Designing a minibinder against YfcL

The target was YfcL protein from Catenovulum agarivorans.

Target sequence: MADAQAYLDKIESKLDQLNETCSDDMLFVIGYLRGHIMLSAGYLEMDGQFEIEAINQATEASLNKAIEAGELEEQDQKYVWDLWAELTQL

Starting binder: MSKFERRDKILEILEVEYGLEVEPPTEEPSESKEYEYFIFVVKNPPKGLKLPLPGALDIMINQKSKGKATINIKYKKN

All structures and binding effects described here came from computation rather than experiment.

The first trial, E31I+S32G, was predicted to diminish binding relative to the starting design, which remained the running best. Both binder loop positions only skimmed the target near G42 and M46, before and after. Binder K33 gained a backbone hydrogen bond to target E45, while binder T70 lost one to the backbone of target F28. The new hydrophobic side chain apparently found little to bury itself against.

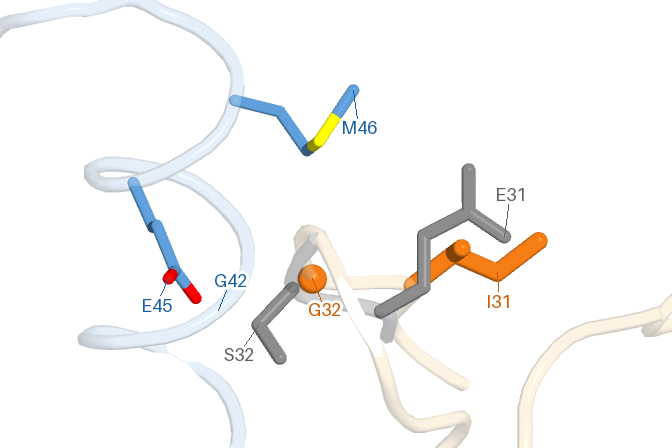
E31I+S32G is shown beside target G42, E45 and M46, with old side chains gray, new ones orange and target residues blue. Here and below, any dashes link polar atoms that lie close in one sampled model; the discussion ignores those that don't recur across predictions.

F38A+T70H was predicted to diminish binding sharply and was dropped. The variant could not be placed reliably on the target, so its contacts are unknown. Binder F38 had been peripheral, but T70, on the third strand, had nestled against target F28, G31 and Y32. Histidine may be too bulky there, or losing the phenylalanine may have unsettled the binder's fold.

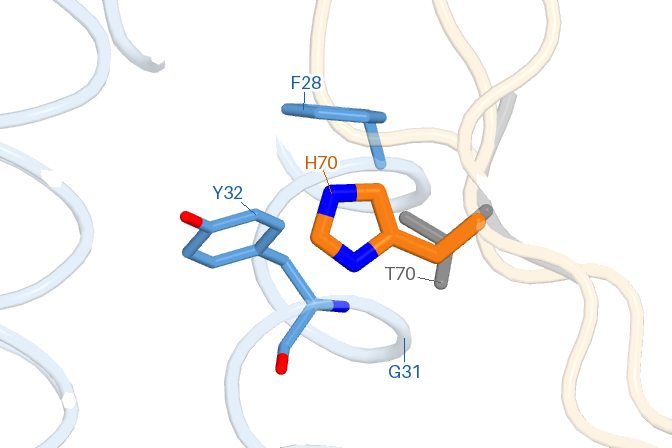
T70H, overlaid on the earlier design's pose, is shown with target F28, G31 and Y32.

E27T+I39M was predicted to boost binding and became the running best. On the binder's first strand, I39 had touched target G35 and L39, and methionine reached Y32 and H36 as well. Its longer, flexible side chain plausibly fills the space that glycine leaves on the target helix. In the binder loop, T27 kept the glutamate's contact with target L39 but not H36. Binder T26 gained contact with target A66, while P29 and S30 let go of target Y43. Either substitution could account for the gain.

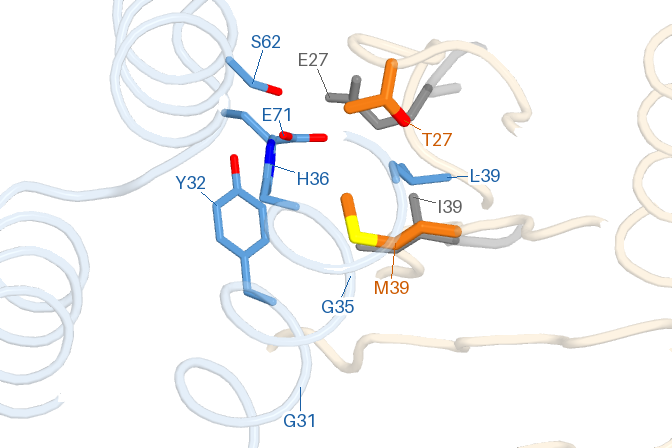
E27T+I39M is shown with target residues including Y32, G35, H36 and L39.

Next, K33Y+M60E was predicted to boost binding further and was carried forward. On the second strand, binder M60 had simply rested against target R34. Glutamate kept that contact and added a salt bridge to the arginine and a hydrogen bond to target N19, a good chemical match for this polar patch. Binder Y33 extended the lysine's contact with target E45 to M46, and binder T70 lost its bond to the backbone of target Y32. The shares of the two substitutions were not separated.

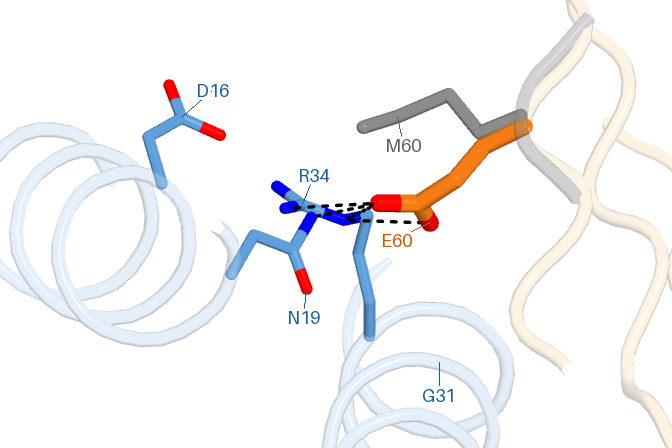
M60E is shown with target D16, N19, G31 and R34.

N62G+T70V left predicted binding about the same, so the running best stood. Binder N62 had hydrogen-bonded to target N19 and the backbone of L27. Glycine lost both bonds, and binder E60 lost its own bond to N19. Valine, similar in shape to threonine, preserved the contacts with target F28, G31 and Y32, and binder K64 gained one with target D25. The lost bonds were either dispensable here or offset.

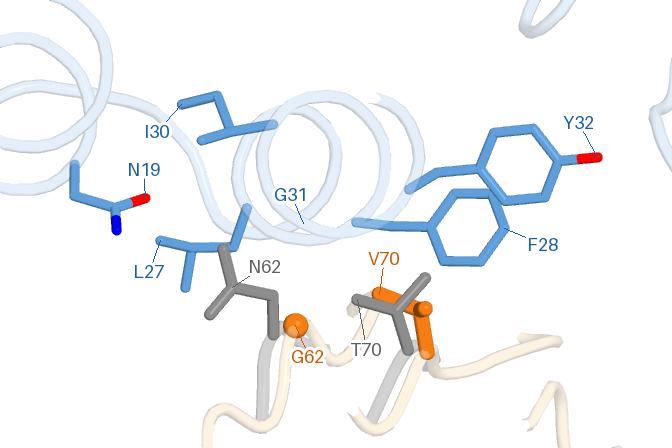
N62G+T70V is shown with target N19, L27, F28, G31 and Y32.

With S65A+K68D, predicted binding again hardly moved, and neither substitution was kept. Alanine loosened the binder loop's contact with target D24. Aspartate stayed against target F28 but lacked the lysine's hydrogen bond to the backbone of target E71. That even a charge reversal was tolerated suggests the positive charge mattered little.

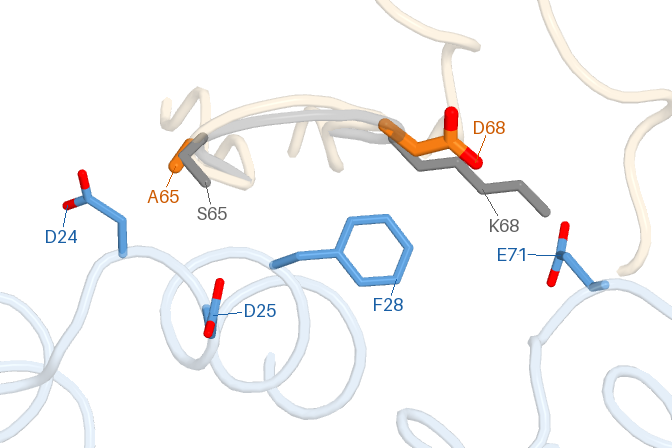
S65A+K68D is shown with target D24, D25, F28 and E71.

A large drop in binding was predicted for N62G+Q63K, which was discarded. Binder K63 leaned on target L27 more than glutamine had, but G62 made no lasting contact. Binder E60 lost its bond to target N19, and binder K64 lost both target F28 and a salt bridge to D76. Since N62G had been tolerated alongside T70V, the lysine or this particular pairing probably displaced the neighbouring loop.

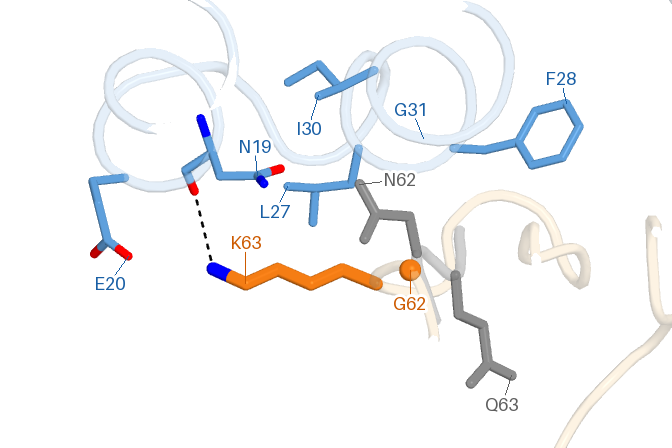
N62G+Q63K is shown with target residues including N19, L27 and F28.

Y37W+Q63A was predicted to diminish binding and was set aside. Tryptophan lay against target M38 as the binder's tyrosine had, and alanine, like glutamine, only brushed target D24 and L27. Binder residues 28 to 30 even gained contacts with target Y43, so the contacts do not explain the decline.

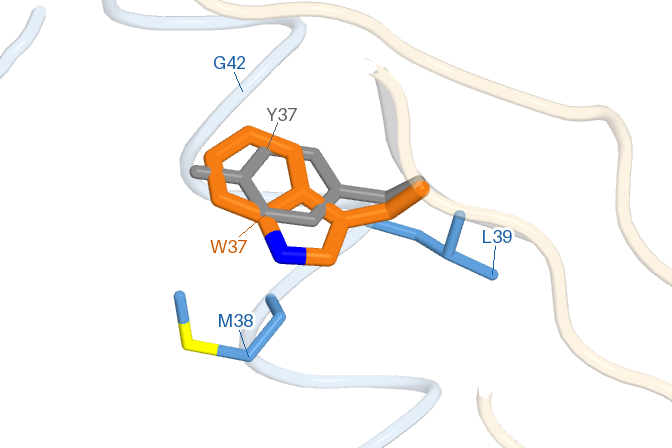
Y37W is shown with target M38, L39 and G42.

P29Y+S65K was predicted to diminish binding greatly, leaving the running best in place. Binder P29 had only grazed target L39, and Y29 made a backbone hydrogen bond to target Y43. Lysine sat more loosely against target D24 than serine had, despite its opposite charge. Binder M39 lost target L39, and binder V41 lost target E71. Removing a stiffening proline may have shifted the loop and the strand beside it.

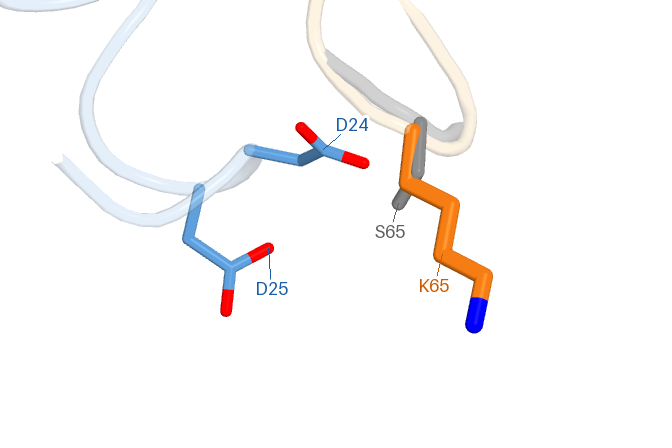
S65K is shown with target D24 and D25.

For S32Q+E60T, the predicted loss of binding was also large, and the pair was rejected. Binder position 32 remained marginal, now near target Q5, E45 and F50. Threonine, short and uncharged, lost the glutamate's links to target R34 and N19. Binder Y33, Y37 and M39 also came away from target M46, M38 and L39, respectively. The missing salt bridge is a likely contributor, though the damage was widespread.

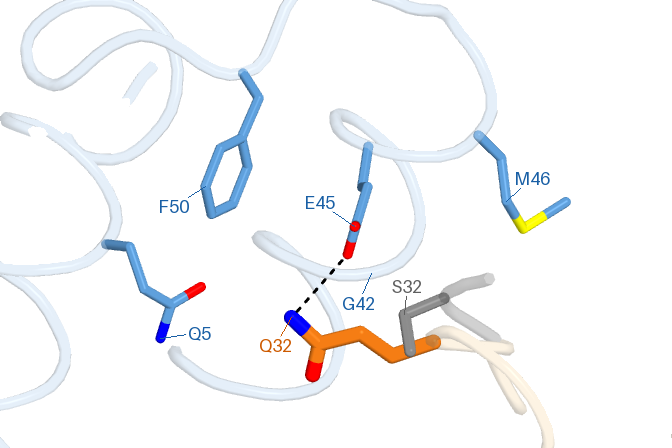
S32Q is shown with target Q5, G42, E45, M46 and F50.

F38M+A69L was predicted to diminish binding and was not retained. These binder strand positions had only glancing contact, 38 with target L39 and 69 with target F28, before and after. Hydrogen bonds were gained elsewhere, to target Y43 and D24, so the cost may lie within the binder's own fold.

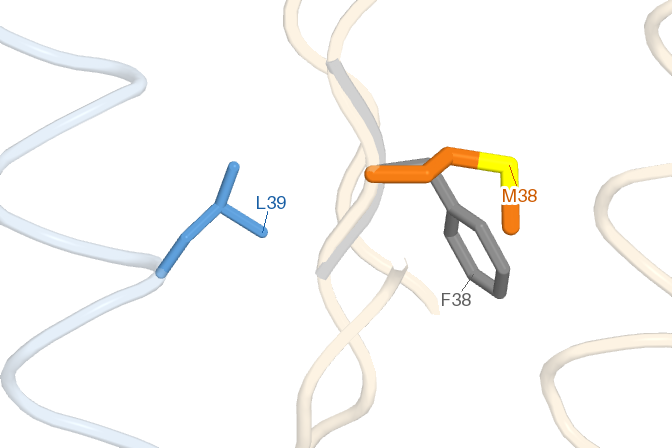
F38M is shown with target L39.

Predicted binding also fell with E31Q+Y37K, which went no further. Binder Q31 stayed as peripheral as the glutamate. Lysine gave up the tyrosine's close contact with target M38, and binder M39 lost target L39. A charged side chain is probably a poor cover for this hydrophobic patch.

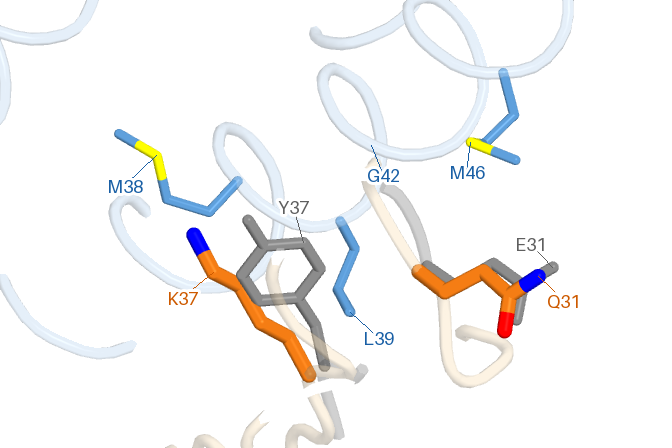
E31Q+Y37K is shown with target M38, L39, G42 and M46.

E23Y+E31W was predicted to diminish binding, and the running best was unchanged. Binder Y23 lost the glutamate's faint contact with target E71, whereas W31 settled against target M46, which E31 had only skimmed. That added hydrophobic contact gave no net benefit, and the cause of the decline is unclear.

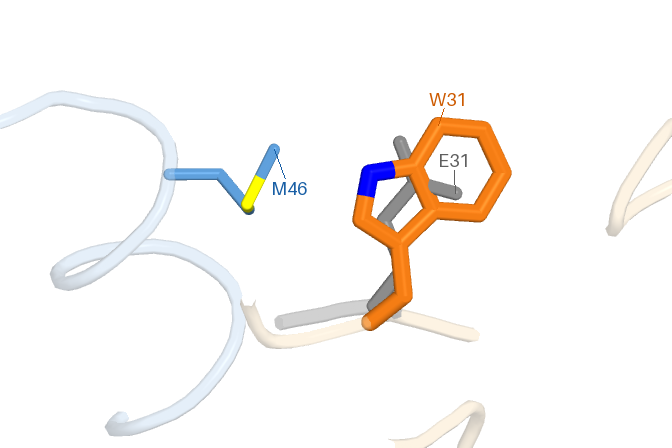
E31W is shown with target M46.

E60F+N72E was dropped after it was predicted to diminish binding severely. Binder F60 still touched target R34 but could form neither the salt bridge nor the bond to N19. On the third strand, N72 had bonded to the backbone of target G31 and touched M38, whereas E72 moved to R34 and G35. Placing an acid near the arginine from this position apparently could not replace E60, although N72E may have carried its own cost.

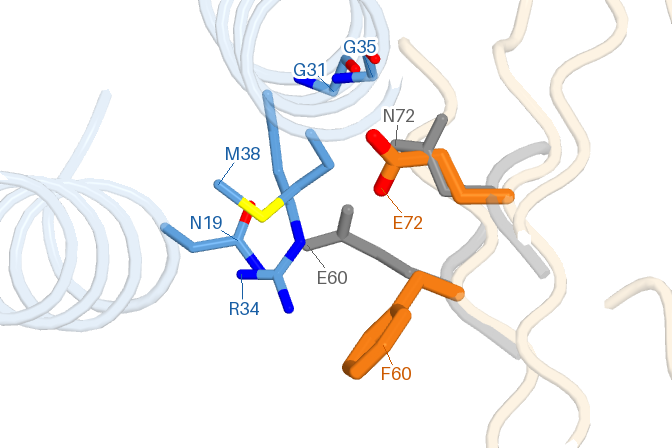
E60F+N72E is shown with target N19, G31, R34, G35 and M38.

The prediction for N62Y+Q63Y was diminished binding, so it too was left behind. Binder Y63 remained marginal. Binder Y62 traded the asparagine's hydrogen bonds for one to target R34, and binder E60 lost both R34 and N19. The larger ring seems to have displaced the glutamate, a loss that new contacts from binder K64 and S65 to target D25 and E73 did not repay.

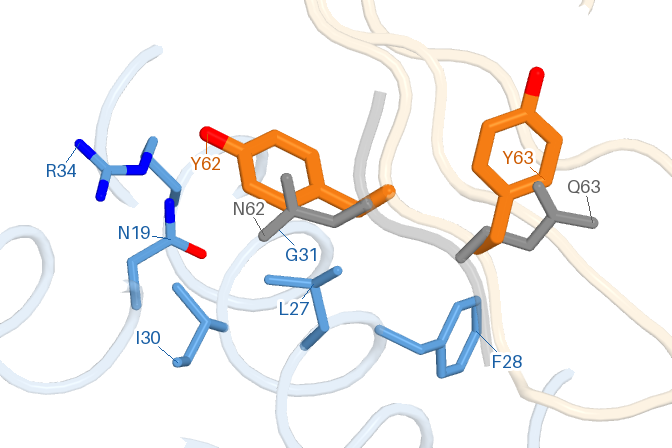
N62Y+Q63Y is shown with target residues including N19, L27, G31 and R34.

Y33L+T70V had no appreciable effect on predicted binding and was not adopted. Binder L33 kept the contacts with target E45 and M46, and V70 kept those with target F28, G31 and Y32. This suggests that neither the ring at 33 nor the hydroxyl at 70 was essential.

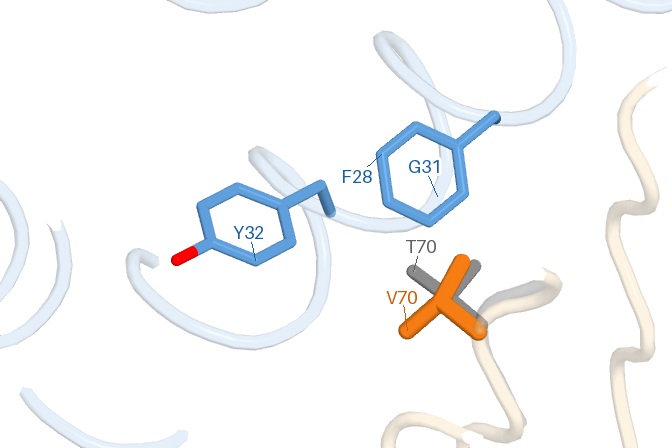
T70V is shown with target F28, G31 and Y32.

K68F+A69L was predicted to diminish binding and was rejected. Binder F68 touched target F28, as lysine had, without the bond to the backbone of target E71, and L69 stayed peripheral. Aspartate at 68 had lost that bond without evident harm, so suspicion falls on the ring's bulk or on A69L, which had already appeared in an unfavorable pair.

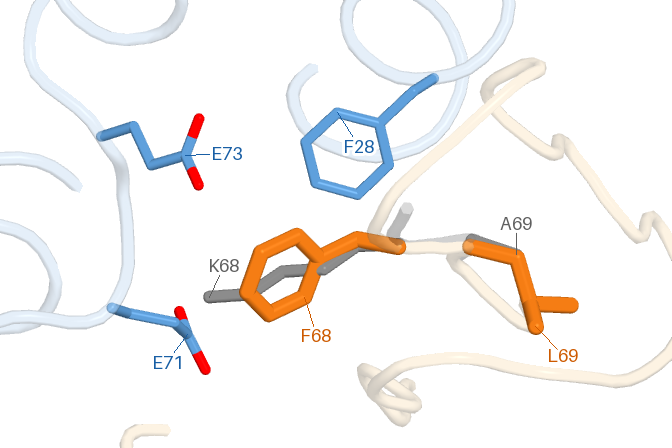
K68F+A69L is shown with target F28, E71 and E73.

The best design overall carried E27T+K33Y+I39M+M60E. It was predicted to bind better than the start, with a confidently modelled interface.

Final binder: MSKFERRDKILEILEVEYGLEVEPPTTEPSESYEYEYFMFVVKNPPKGLKLPLPGALDIEINQKSKGKATINIKYKKN

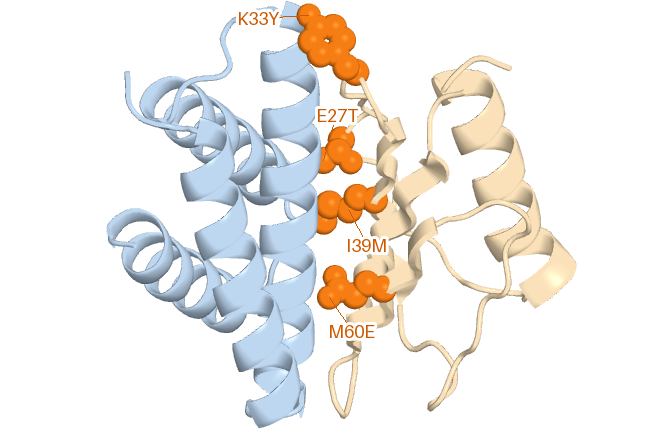
The final complex is shown with the target pale blue, the binder pale orange and the changed side chains as orange spheres.

The predictions favor a binder whose strands cover the target helix from L27 to L39, with polar partners at its edge. They favor flexible methionine at binder 39 over target Y32, G35, H36 and L39, tyrosine at 37 against target M38, and compact threonine or valine at 70 against target F28, G31 and Y32. Glutamate at binder 60 suits target R34 and N19, with asparagines at 62 and 72 supplying nearby hydrogen bonds. In the binder loop, threonine at 27 sits against target L39, and tyrosine or leucine at 33 covers target E45 and M46.

The predictions argue against removing or crowding binder E60, placing histidine at 70 or lysine at 37, and enlarging marginal residues such as 63 and 69. Extra contacts with target Y43 repeatedly failed to bring a net gain. Because every trial paired two substitutions, these preferences remain inferences about the individual positions.